The target is a helix-turn-helix transcriptional regulator from Arcobacteraceae: MKKINQKNIKEILNCELATVSRYLSGKREIKLSSALKVSKKLNVPVDIFTNADTQMKYFGKSFINTNIPNTKENIKV

The starting binder is a nanobody (VHH): QLQLVESGGGLVQAGGSMRLSCAASRNVANWIVGWHRQAPGKQRELVAKILKQVKEYADSVKGRFTISRDNTKNTVYLQMNSLKVEDTAVYYCAADDYLIGRLYWGQGTQVTVSS

Modelled complex:
């Protein structure tokens, strides 16, 4: 299984590592256009930013904080 | 071949709420689906789009509008809250098979916000 890390995303988005961390935790919403750029370059599903199981698969851990309530959209899938 | 059918448009007072629906004739779970609008005399503009659970909004509607989807019904929704007169437009559903670049449009539904 191929693993990725936050630095891979930082370099694609040309942003601060703290910003990537906030995208992955859901503290900051990533725009679909930016998520698609990451998805295409790393060959990962676009929901790497919103789905804890996807994060576990590709990072080996989840960044989504259990103290932050899921949105309606997050629980429909 | 894909058909998109919008519903839910109509007349609403400023400050009110309305929900638009876009039903797709086939599975669009892996497509970008979204809403655009065109007011009289203006160019058609993006309102919101969604792929899976990742969303994007026009700045003018962020915080007031919510896009969502129900993949079991092949339907995408636009919940519009705190409506303003400037939200008056024809709203179009669009579905984009972005891997091949194929874009489909619905017929549009009128939303009219009165003061």
């Amino acid at each position: 299984m191929k693993k990725i890390n936050q630095k891979n995303i930082k370099e694609i988005l040309n942003c601060e590592l703290a910003t990537v961390s906030r995208y992955l935790s859901g503290k900051r919403e990533i725009k679909l256009s930016s998520a698609l750029k990451v998805s295409k370059k790393l060959n990962v599903p676009v929901d790497i930013f919103t789905n804890a199981d996807t994060q576990m698969k590709y990072f080996g851990k989840s960044f989504i904080n259990t103290n932050i309530p899921n949105t309606k959209e997050n629980i429909k899938v | 071949q894909l058909q998109l059918v919008e519903s839910g448009g109509g007349l609403v007072q400023a400050g009110g709420s309305m929900r638009l629906s876009c039903a797709a004739s086939r599975n669009v779970a892996n497509w970008i689906v979204g809403w655009h609008r065109q007011a009289p005399g203006k160019q058609r503009e993006l309102v919101a789009k969604i792929l899976k659970q990742v969303k994007e909004y026009a700045d003018s509607v962020k915080g007031r509008f919510t896009i969502s989807r129900d993949n079991t019904k092949n339907t995408v929704y636009l919940q519009m809250n705190s409506l303003k007169v400037e939200d008056t437009a024809v709203y179009y559903c669009a579905a984009d098979d972005y891997l091949i670049g194929r874009l489909y449009w619905g017929q549009g539904t009128q939303v009219t916000v009165s003061s």

The site comprises the target's helical residues Leu32, Ser33, Ala35, Leu36, Val46, Asp47, Phe49 and Thr50, along with loop residues Glu29 to Lys31 and Lys72 to Ile75. The nanobody meets it mostly through CDR2. Numbering runs sequentially along each chain and follows no antibody scheme. Every structure and binding effect here is computed, and none is measured. Each round mutates the reference, the best design so far, which at first is the starting nanobody.

Problem 1. The binder's Glu56, in CDR2, rests against target Lys31 and Leu32 and hydrogen-bonds to the backbone of Leu32 and Ser33 and to the Ser33 side chain. What does E56L do?

Solution. The variant is a far poorer predicted binder, with no reliable placement on the target. Leucine's side chain cannot accept hydrogen bonds, which probably accounts for the loss.

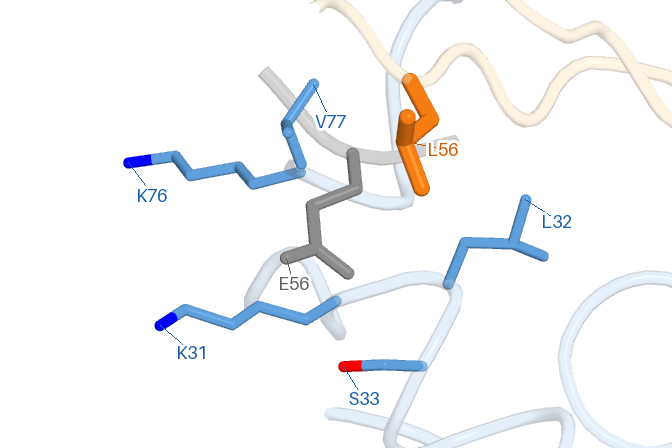
E56L is shown with target Lys31, Leu32, Ser33, Lys76 and Val77, with the old side chain gray, the new one orange and the target's residues blue. In every panel, a dashed line is a polar contact in that particular model; the text goes by what most predictions agree on, which may be fewer bonds.

Problem 2. The binder's Leu51, also in CDR2, lies against target Leu32 and Val46. What happens when L51G is paired with E56N at the hydrogen-bonding position?

Solution. The modelled interaction gets much weaker, and the binding geometry is uncertain. Glycine removes a hydrophobic side chain, while asparagine is shorter than glutamate and uncharged. Either could be responsible.

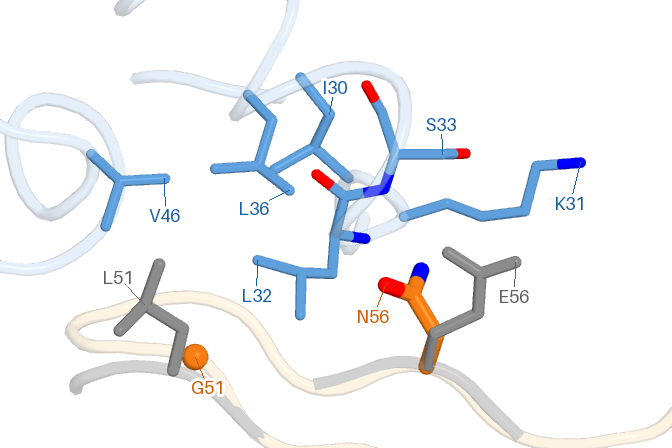
E56N and L51G are laid onto the earlier design's pose beside target Ile30, Lys31, Leu32, Ser33, Leu36 and Val46.

Problem 3. In CDR2, Lys55 makes a salt bridge with target Glu73 and a backbone-to-backbone hydrogen bond with Leu32. In CDR3, Tyr98 touches target Leu36. How do K55F and Y98L fare together?

Solution. The pair is inferior by the score. Phe55 keeps the backbone bond but loses the Glu73 contact, and Leu98 only grazes Leu36. This round cannot separate the two effects.

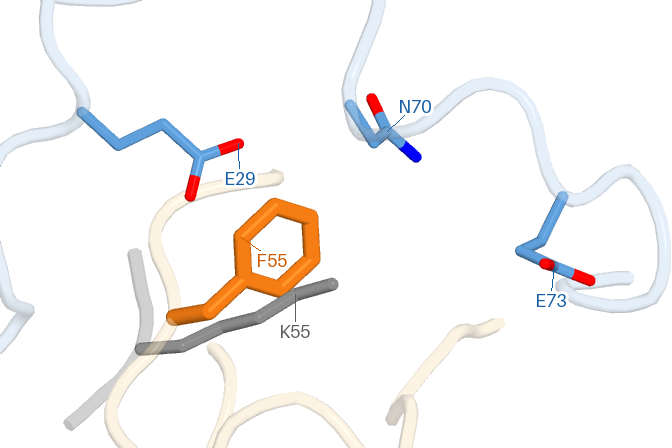
K55F is shown with target Glu29, Asn70 and Glu73.

Problem 4. Ile50 in CDR2 just brushes target Leu32, while its neighbor Leu51 contacts Leu32 and Val46. What follows from I50L with L51Y?

Solution. The mutations are predicted to diminish binding greatly, and no dependable pose emerges. Tyrosine may be too bulky here, though a contribution from Leu50 cannot be excluded.

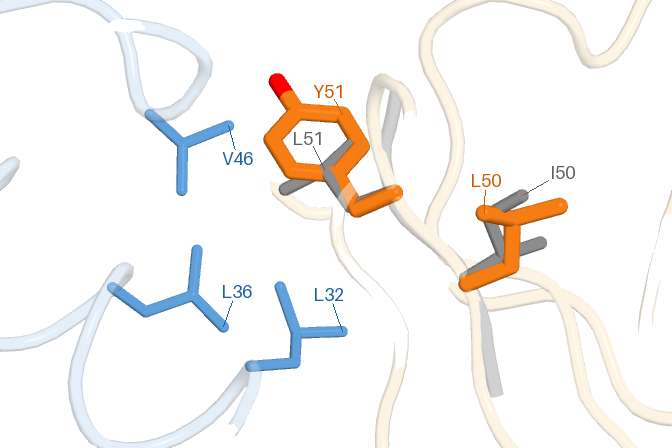
L51Y and I50L appear with target Leu32, Leu36 and Val46.

Problem 5. Gln53 in CDR2 leans on target Thr50. What is the effect of removing its side chain with Q53G?

Solution. The variant is a better predicted binder and becomes the reference. Gly53 hardly reaches Thr50, but the backbone of the binder's Lys52 gains a hydrogen bond to that residue. Glycine allows backbone angles that other residues disfavor, which may let the loop settle against the target.

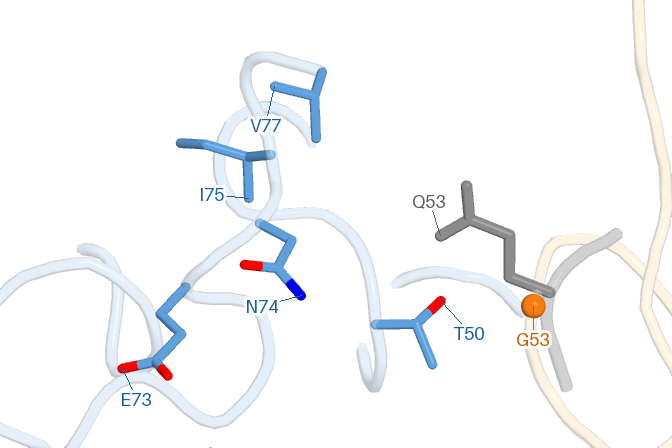
Q53G is shown with target Thr50, Glu73, Asn74, Ile75 and Val77.

Problem 6. Lys49 in CDR2 contacts target Leu32, and Glu56 hydrogen-bonds to target Leu32 and Ser33. How does K49P with E56D compare with the new reference?

Solution. It is far inferior by the score. Pro49 still touches Leu32, but Asp56 retains only the Lys31 contact. Target Leu32 also loses its packing with the binder's Ile32 and its backbone bond with Lys55. Aspartate may be too short to reach its partners, and proline may distort the backbone.

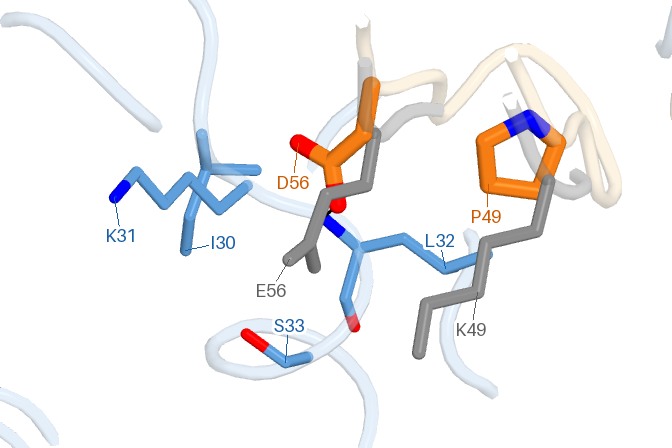
E56D and K49P appear with target Ile30, Lys31, Leu32 and Ser33.

Problem 7. The binder's Ile32, in CDR1, sits against the target's Leu32. What does I32M change?

Solution. The modelled interaction gets weaker. Met32 touches the same residue, so the contacts do not explain the result. Possibly the stiffer, branched isoleucine fits more snugly.

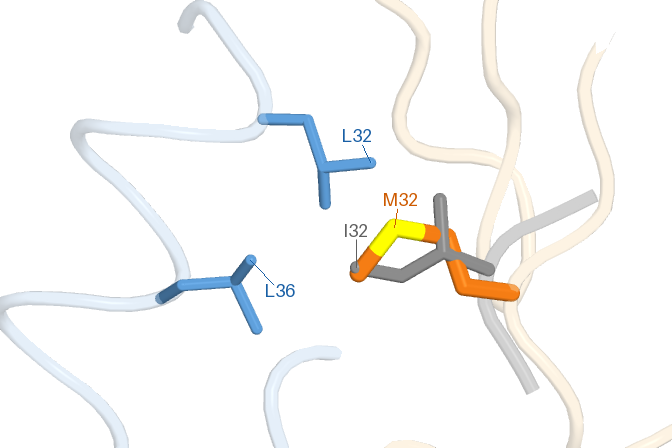
I32M is shown with target Leu32 and Leu36.

Problem 8. E56K reverses the charge of the binder residue that faces target Lys31, Leu32 and Ser33. What is the outcome?

Solution. Predicted binding diminishes sharply, and the nanobody cannot be placed with confidence. A lysine side chain cannot accept hydrogen bonds from backbone NH groups as a carboxylate can, and target Lys31 may also repel it.

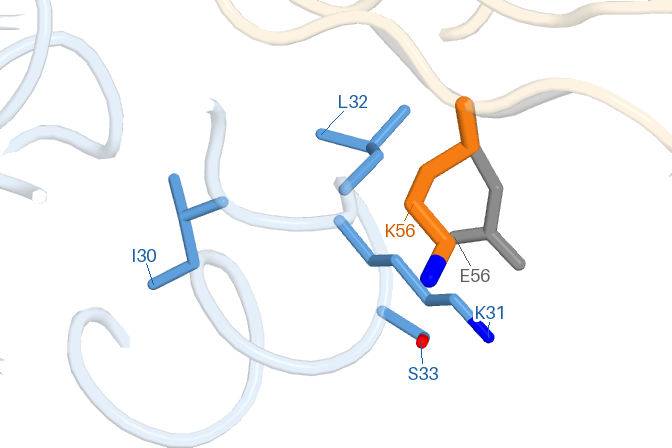
E56K is laid onto the earlier design's pose beside target Ile30, Lys31, Leu32 and Ser33.

Problem 9. L51F puts an aromatic ring where the binder's leucine meets target Leu32 and Val46. How does it fare?

Solution. This is a much poorer predicted binder. Phe51 keeps both contacts and adds target Leu36, but the binder's Ile32 comes away from target Leu32. The ring may crowd its neighbor, so an added contact need not mean a better fit.

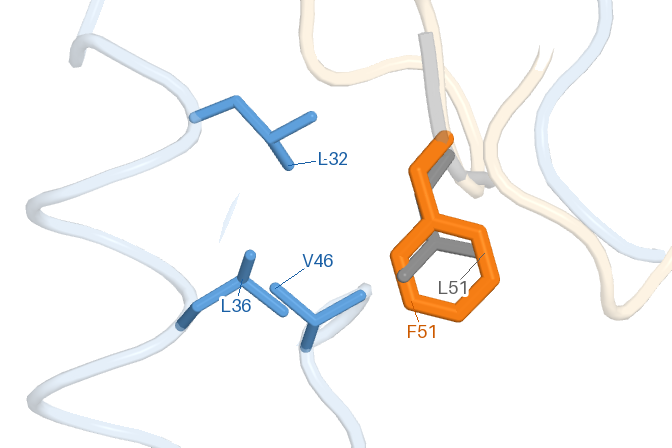
L51F appears with target Leu32, Leu36 and Val46.

Problem 10. In CDR2, Lys52 lies along target Val46 and Asp47 and bonds through its backbone to Thr50, which Gly53 grazes. What do K52S and G53S do?

Solution. The modelled interaction gets far weaker. Both serines hydrogen-bond to Asp47, Ser53 also bonds to Thr50, and Leu51 reaches target Leu36. However, Lys55 loses its backbone bond to target Leu32, and Glu56 its bonds to Ser33. The new bonds seem to come at the expense of more valuable ones farther along the loop.

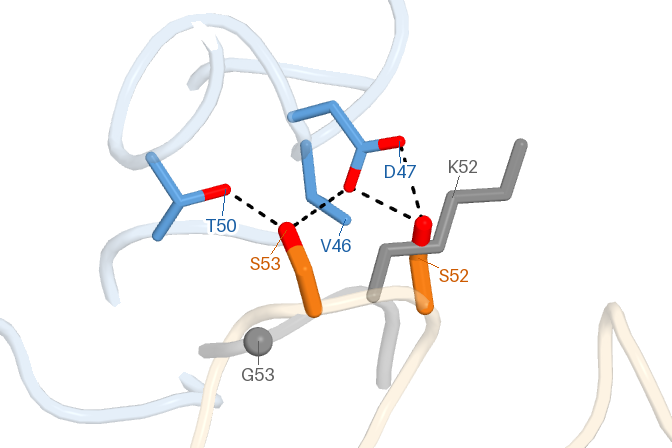
K52S and G53S are shown with target Val46, Asp47 and Thr50.

Problem 11. G53L adds a side chain where the binder skims target Thr50, and E56D shortens the one bonded to target Leu32 and Ser33. What results?

Solution. The variant is far inferior by the score and has no trustworthy pose. Lost loop flexibility and a shorter carboxylate reach are both plausible causes.

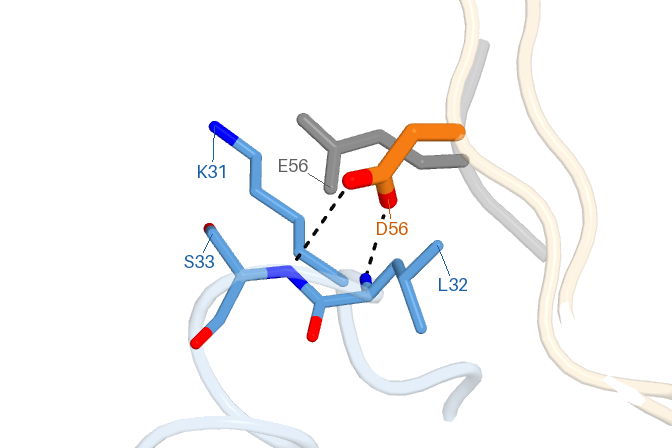
E56D is shown with target Lys31, Leu32 and Ser33.

Problem 12. The binder's Lys49 and Leu51 both touch target Leu32, and Leu51 also touches Val46. What is expected of K49F with L51E?

Solution. The pair is predicted to diminish binding severely, leaving the arrangement of the complex unresolved. A carboxylate against a hydrophobic patch is probably costly, although the bulk of Phe49 may matter too.

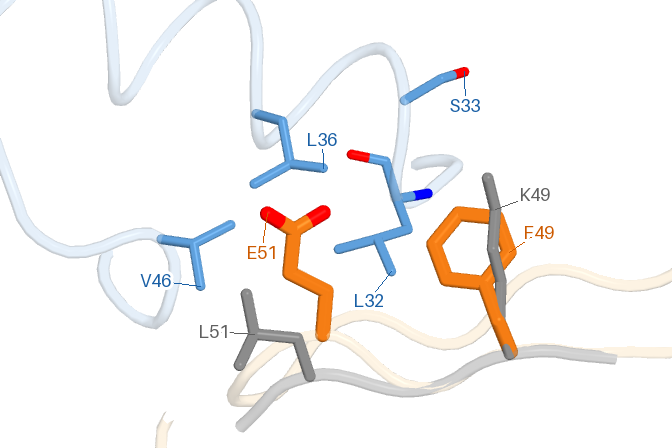
L51E and K49F are laid onto the earlier design's pose beside target Leu32, Ser33, Leu36 and Val46.

Problem 13. Y98A removes the CDR3 ring that rests on target Leu36. How does the design respond?

Solution. Predicted binding is about the same, and the reference keeps Tyr98. Ala98 makes no lasting contact with the target, so the ring appears to contribute little. This casts suspicion on K55F in round 3, without proving it responsible.

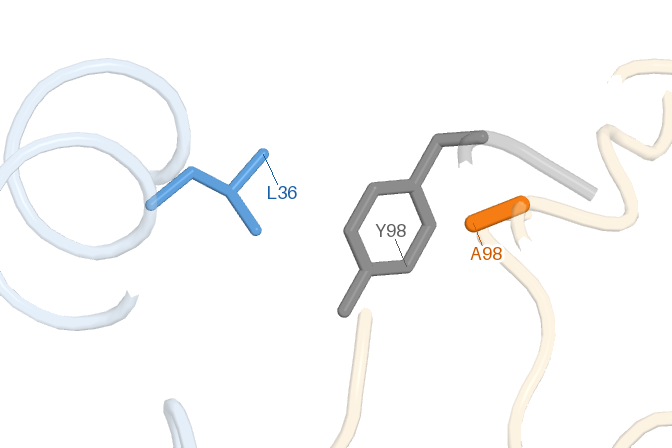
Y98A appears with target Leu36.

Problem 14. Ala29 in CDR1 has no persistent target contact, while Lys52 engages target Val46, Asp47 and Thr50. What comes of A29S with K52S?

Solution. The result is a far poorer predicted binder. Ser52 preserves the lysine's contacts, Ser29 remains uninvolved, and Val54 gains target Ala35. Yet Lys55 loses its backbone bond to target Leu32, and Glu56 loses its Lys31 contact and its bond to the Ser33 side chain. The resemblance to round 10 suggests that K52S unsettles the loop, but neither round isolates it.

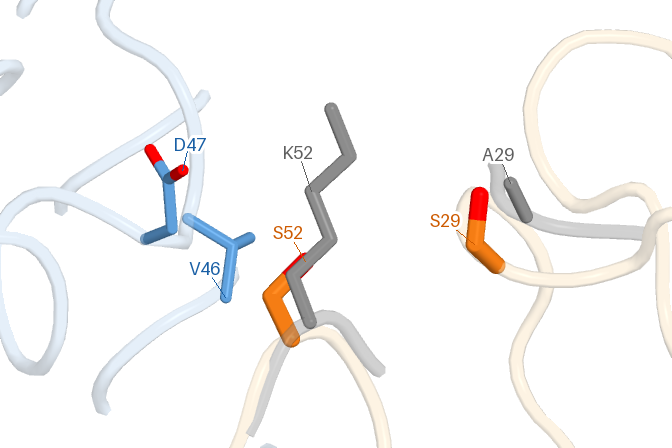
K52S and A29S are shown with target Val46 and Asp47.

Problem 15. What does L51Y do on its own, replacing the binder's leucine against target Leu32 and Val46?

Solution. The modelled interaction gets much weaker. Tyr51 keeps those contacts and adds target Leu36, while the binder's Lys52 parts from Asp47. As with phenylalanine, the ring seems to displace a neighbor. This mutation alone could account for round 4.

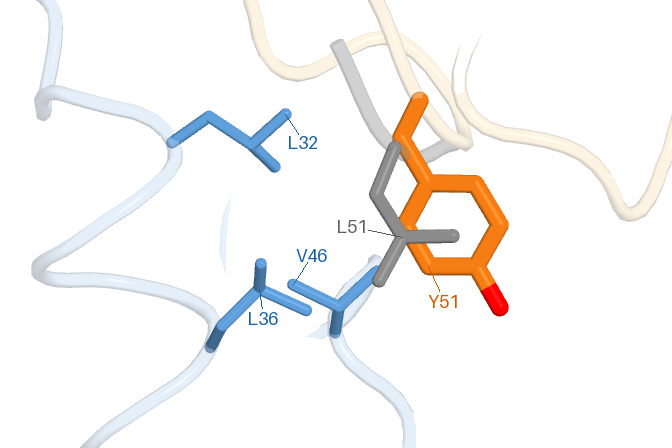
L51Y appears with target Leu32, Leu36 and Val46.

Problem 16. In the reference, Val54 of CDR2 touches target Leu32, and Lys55 shares a backbone hydrogen bond with that same residue. What happens with V54I and K55T?

Solution. The pair is predicted to boost binding, and the variant becomes the reference. The pose shifts, with Ile54 nestled among target Ile30, Leu32, Ala35, Val46 and Thr50. Thr55 keeps the backbone bond and touches target Lys72. The larger isoleucine may fill a hydrophobic hollow, and the β-branched threonine may favor an extended backbone, but the credit cannot be divided.

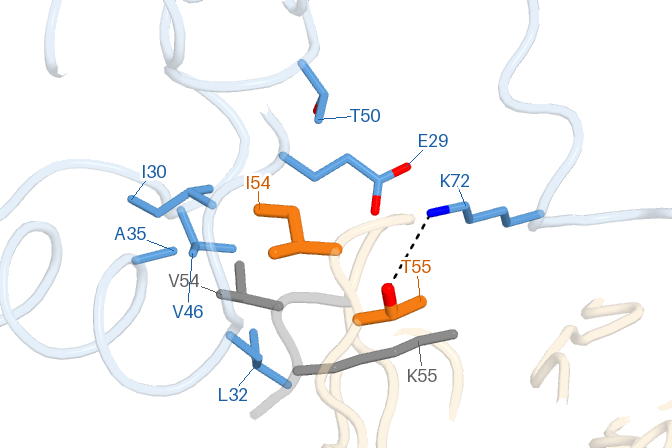
V54I and K55T are shown with target Glu29, Ile30, Leu32, Ala35, Val46, Thr50 and Lys72.

Problem 17. The binder's Lys52 now lies against target Val46 and Asp47, with its backbone bonded to Glu73. What does K52D do?

Solution. It is far inferior by the score, and no convincing pose is found. Repulsion from target Asp47 and Glu73 is a likely contributor. Since both Ser52 variants also fare poorly, lysine's length or positive charge may matter in itself.

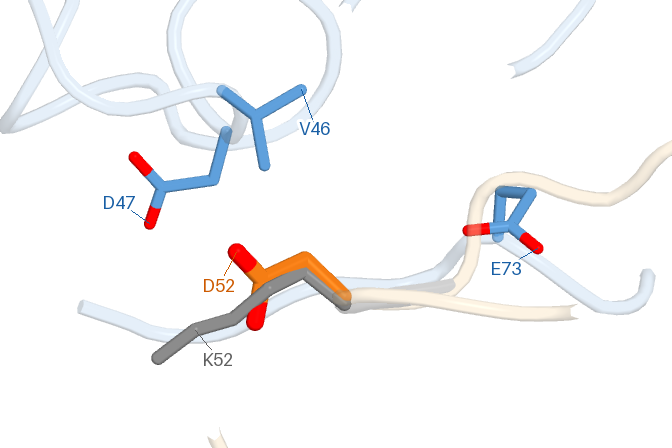
K52D appears with target Val46, Asp47 and Glu73.

The best design overall carries Q53G, V54I and K55T: QLQLVESGGGLVQAGGSMRLSCAASRNVANWIVGWHRQAPGKQRELVAKILKGITEYADSVKGRFTISRDNTKNTVYLQMNSLKVEDTAVYYCAADDYLIGRLYWGQGTQVTVSS

It is a far better predicted binder than the start, with an interface modelled at moderate confidence. Its framework also meets the target's loop: the binder's Arg69 makes backbone bonds with Lys72 and Asn74 and a salt bridge with Glu73, its Asp70 touches Asn74, and its Asn71 hydrogen-bonds to Glu73.

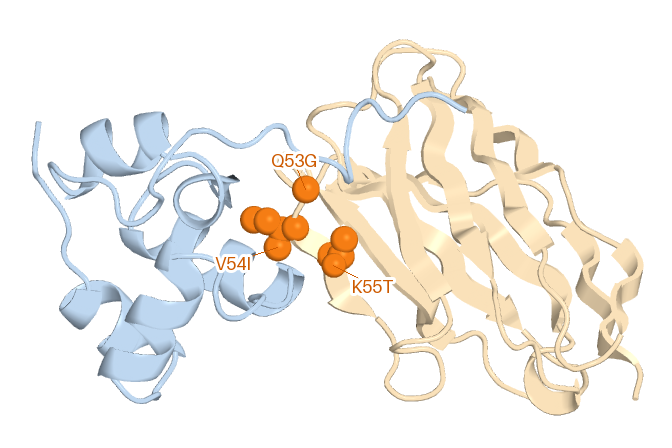
The final complex is shown with the target pale blue, the binder pale orange and the side chains that differ from the start as orange spheres.

The predictions favor a binder whose CDR2 combines close aliphatic packing around target Leu32 and Val46 with hydrogen bonds to Leu32 and Ser33. On the binder, that means leucine at 51, lysine at 52, a flexible glycine at 53, the pairing of isoleucine at 54 with threonine at 55, and glutamate's full-length carboxylate at 56. In CDR1, isoleucine is preferred to methionine at 32, while the CDR3 ring at 98 appears dispensable. The predictions disfavor aromatic rings at 51, an acid at 52, any tested replacement of Glu56, and mutations that gain contacts elsewhere while giving up the hydrogen bonds made by positions 55 and 56.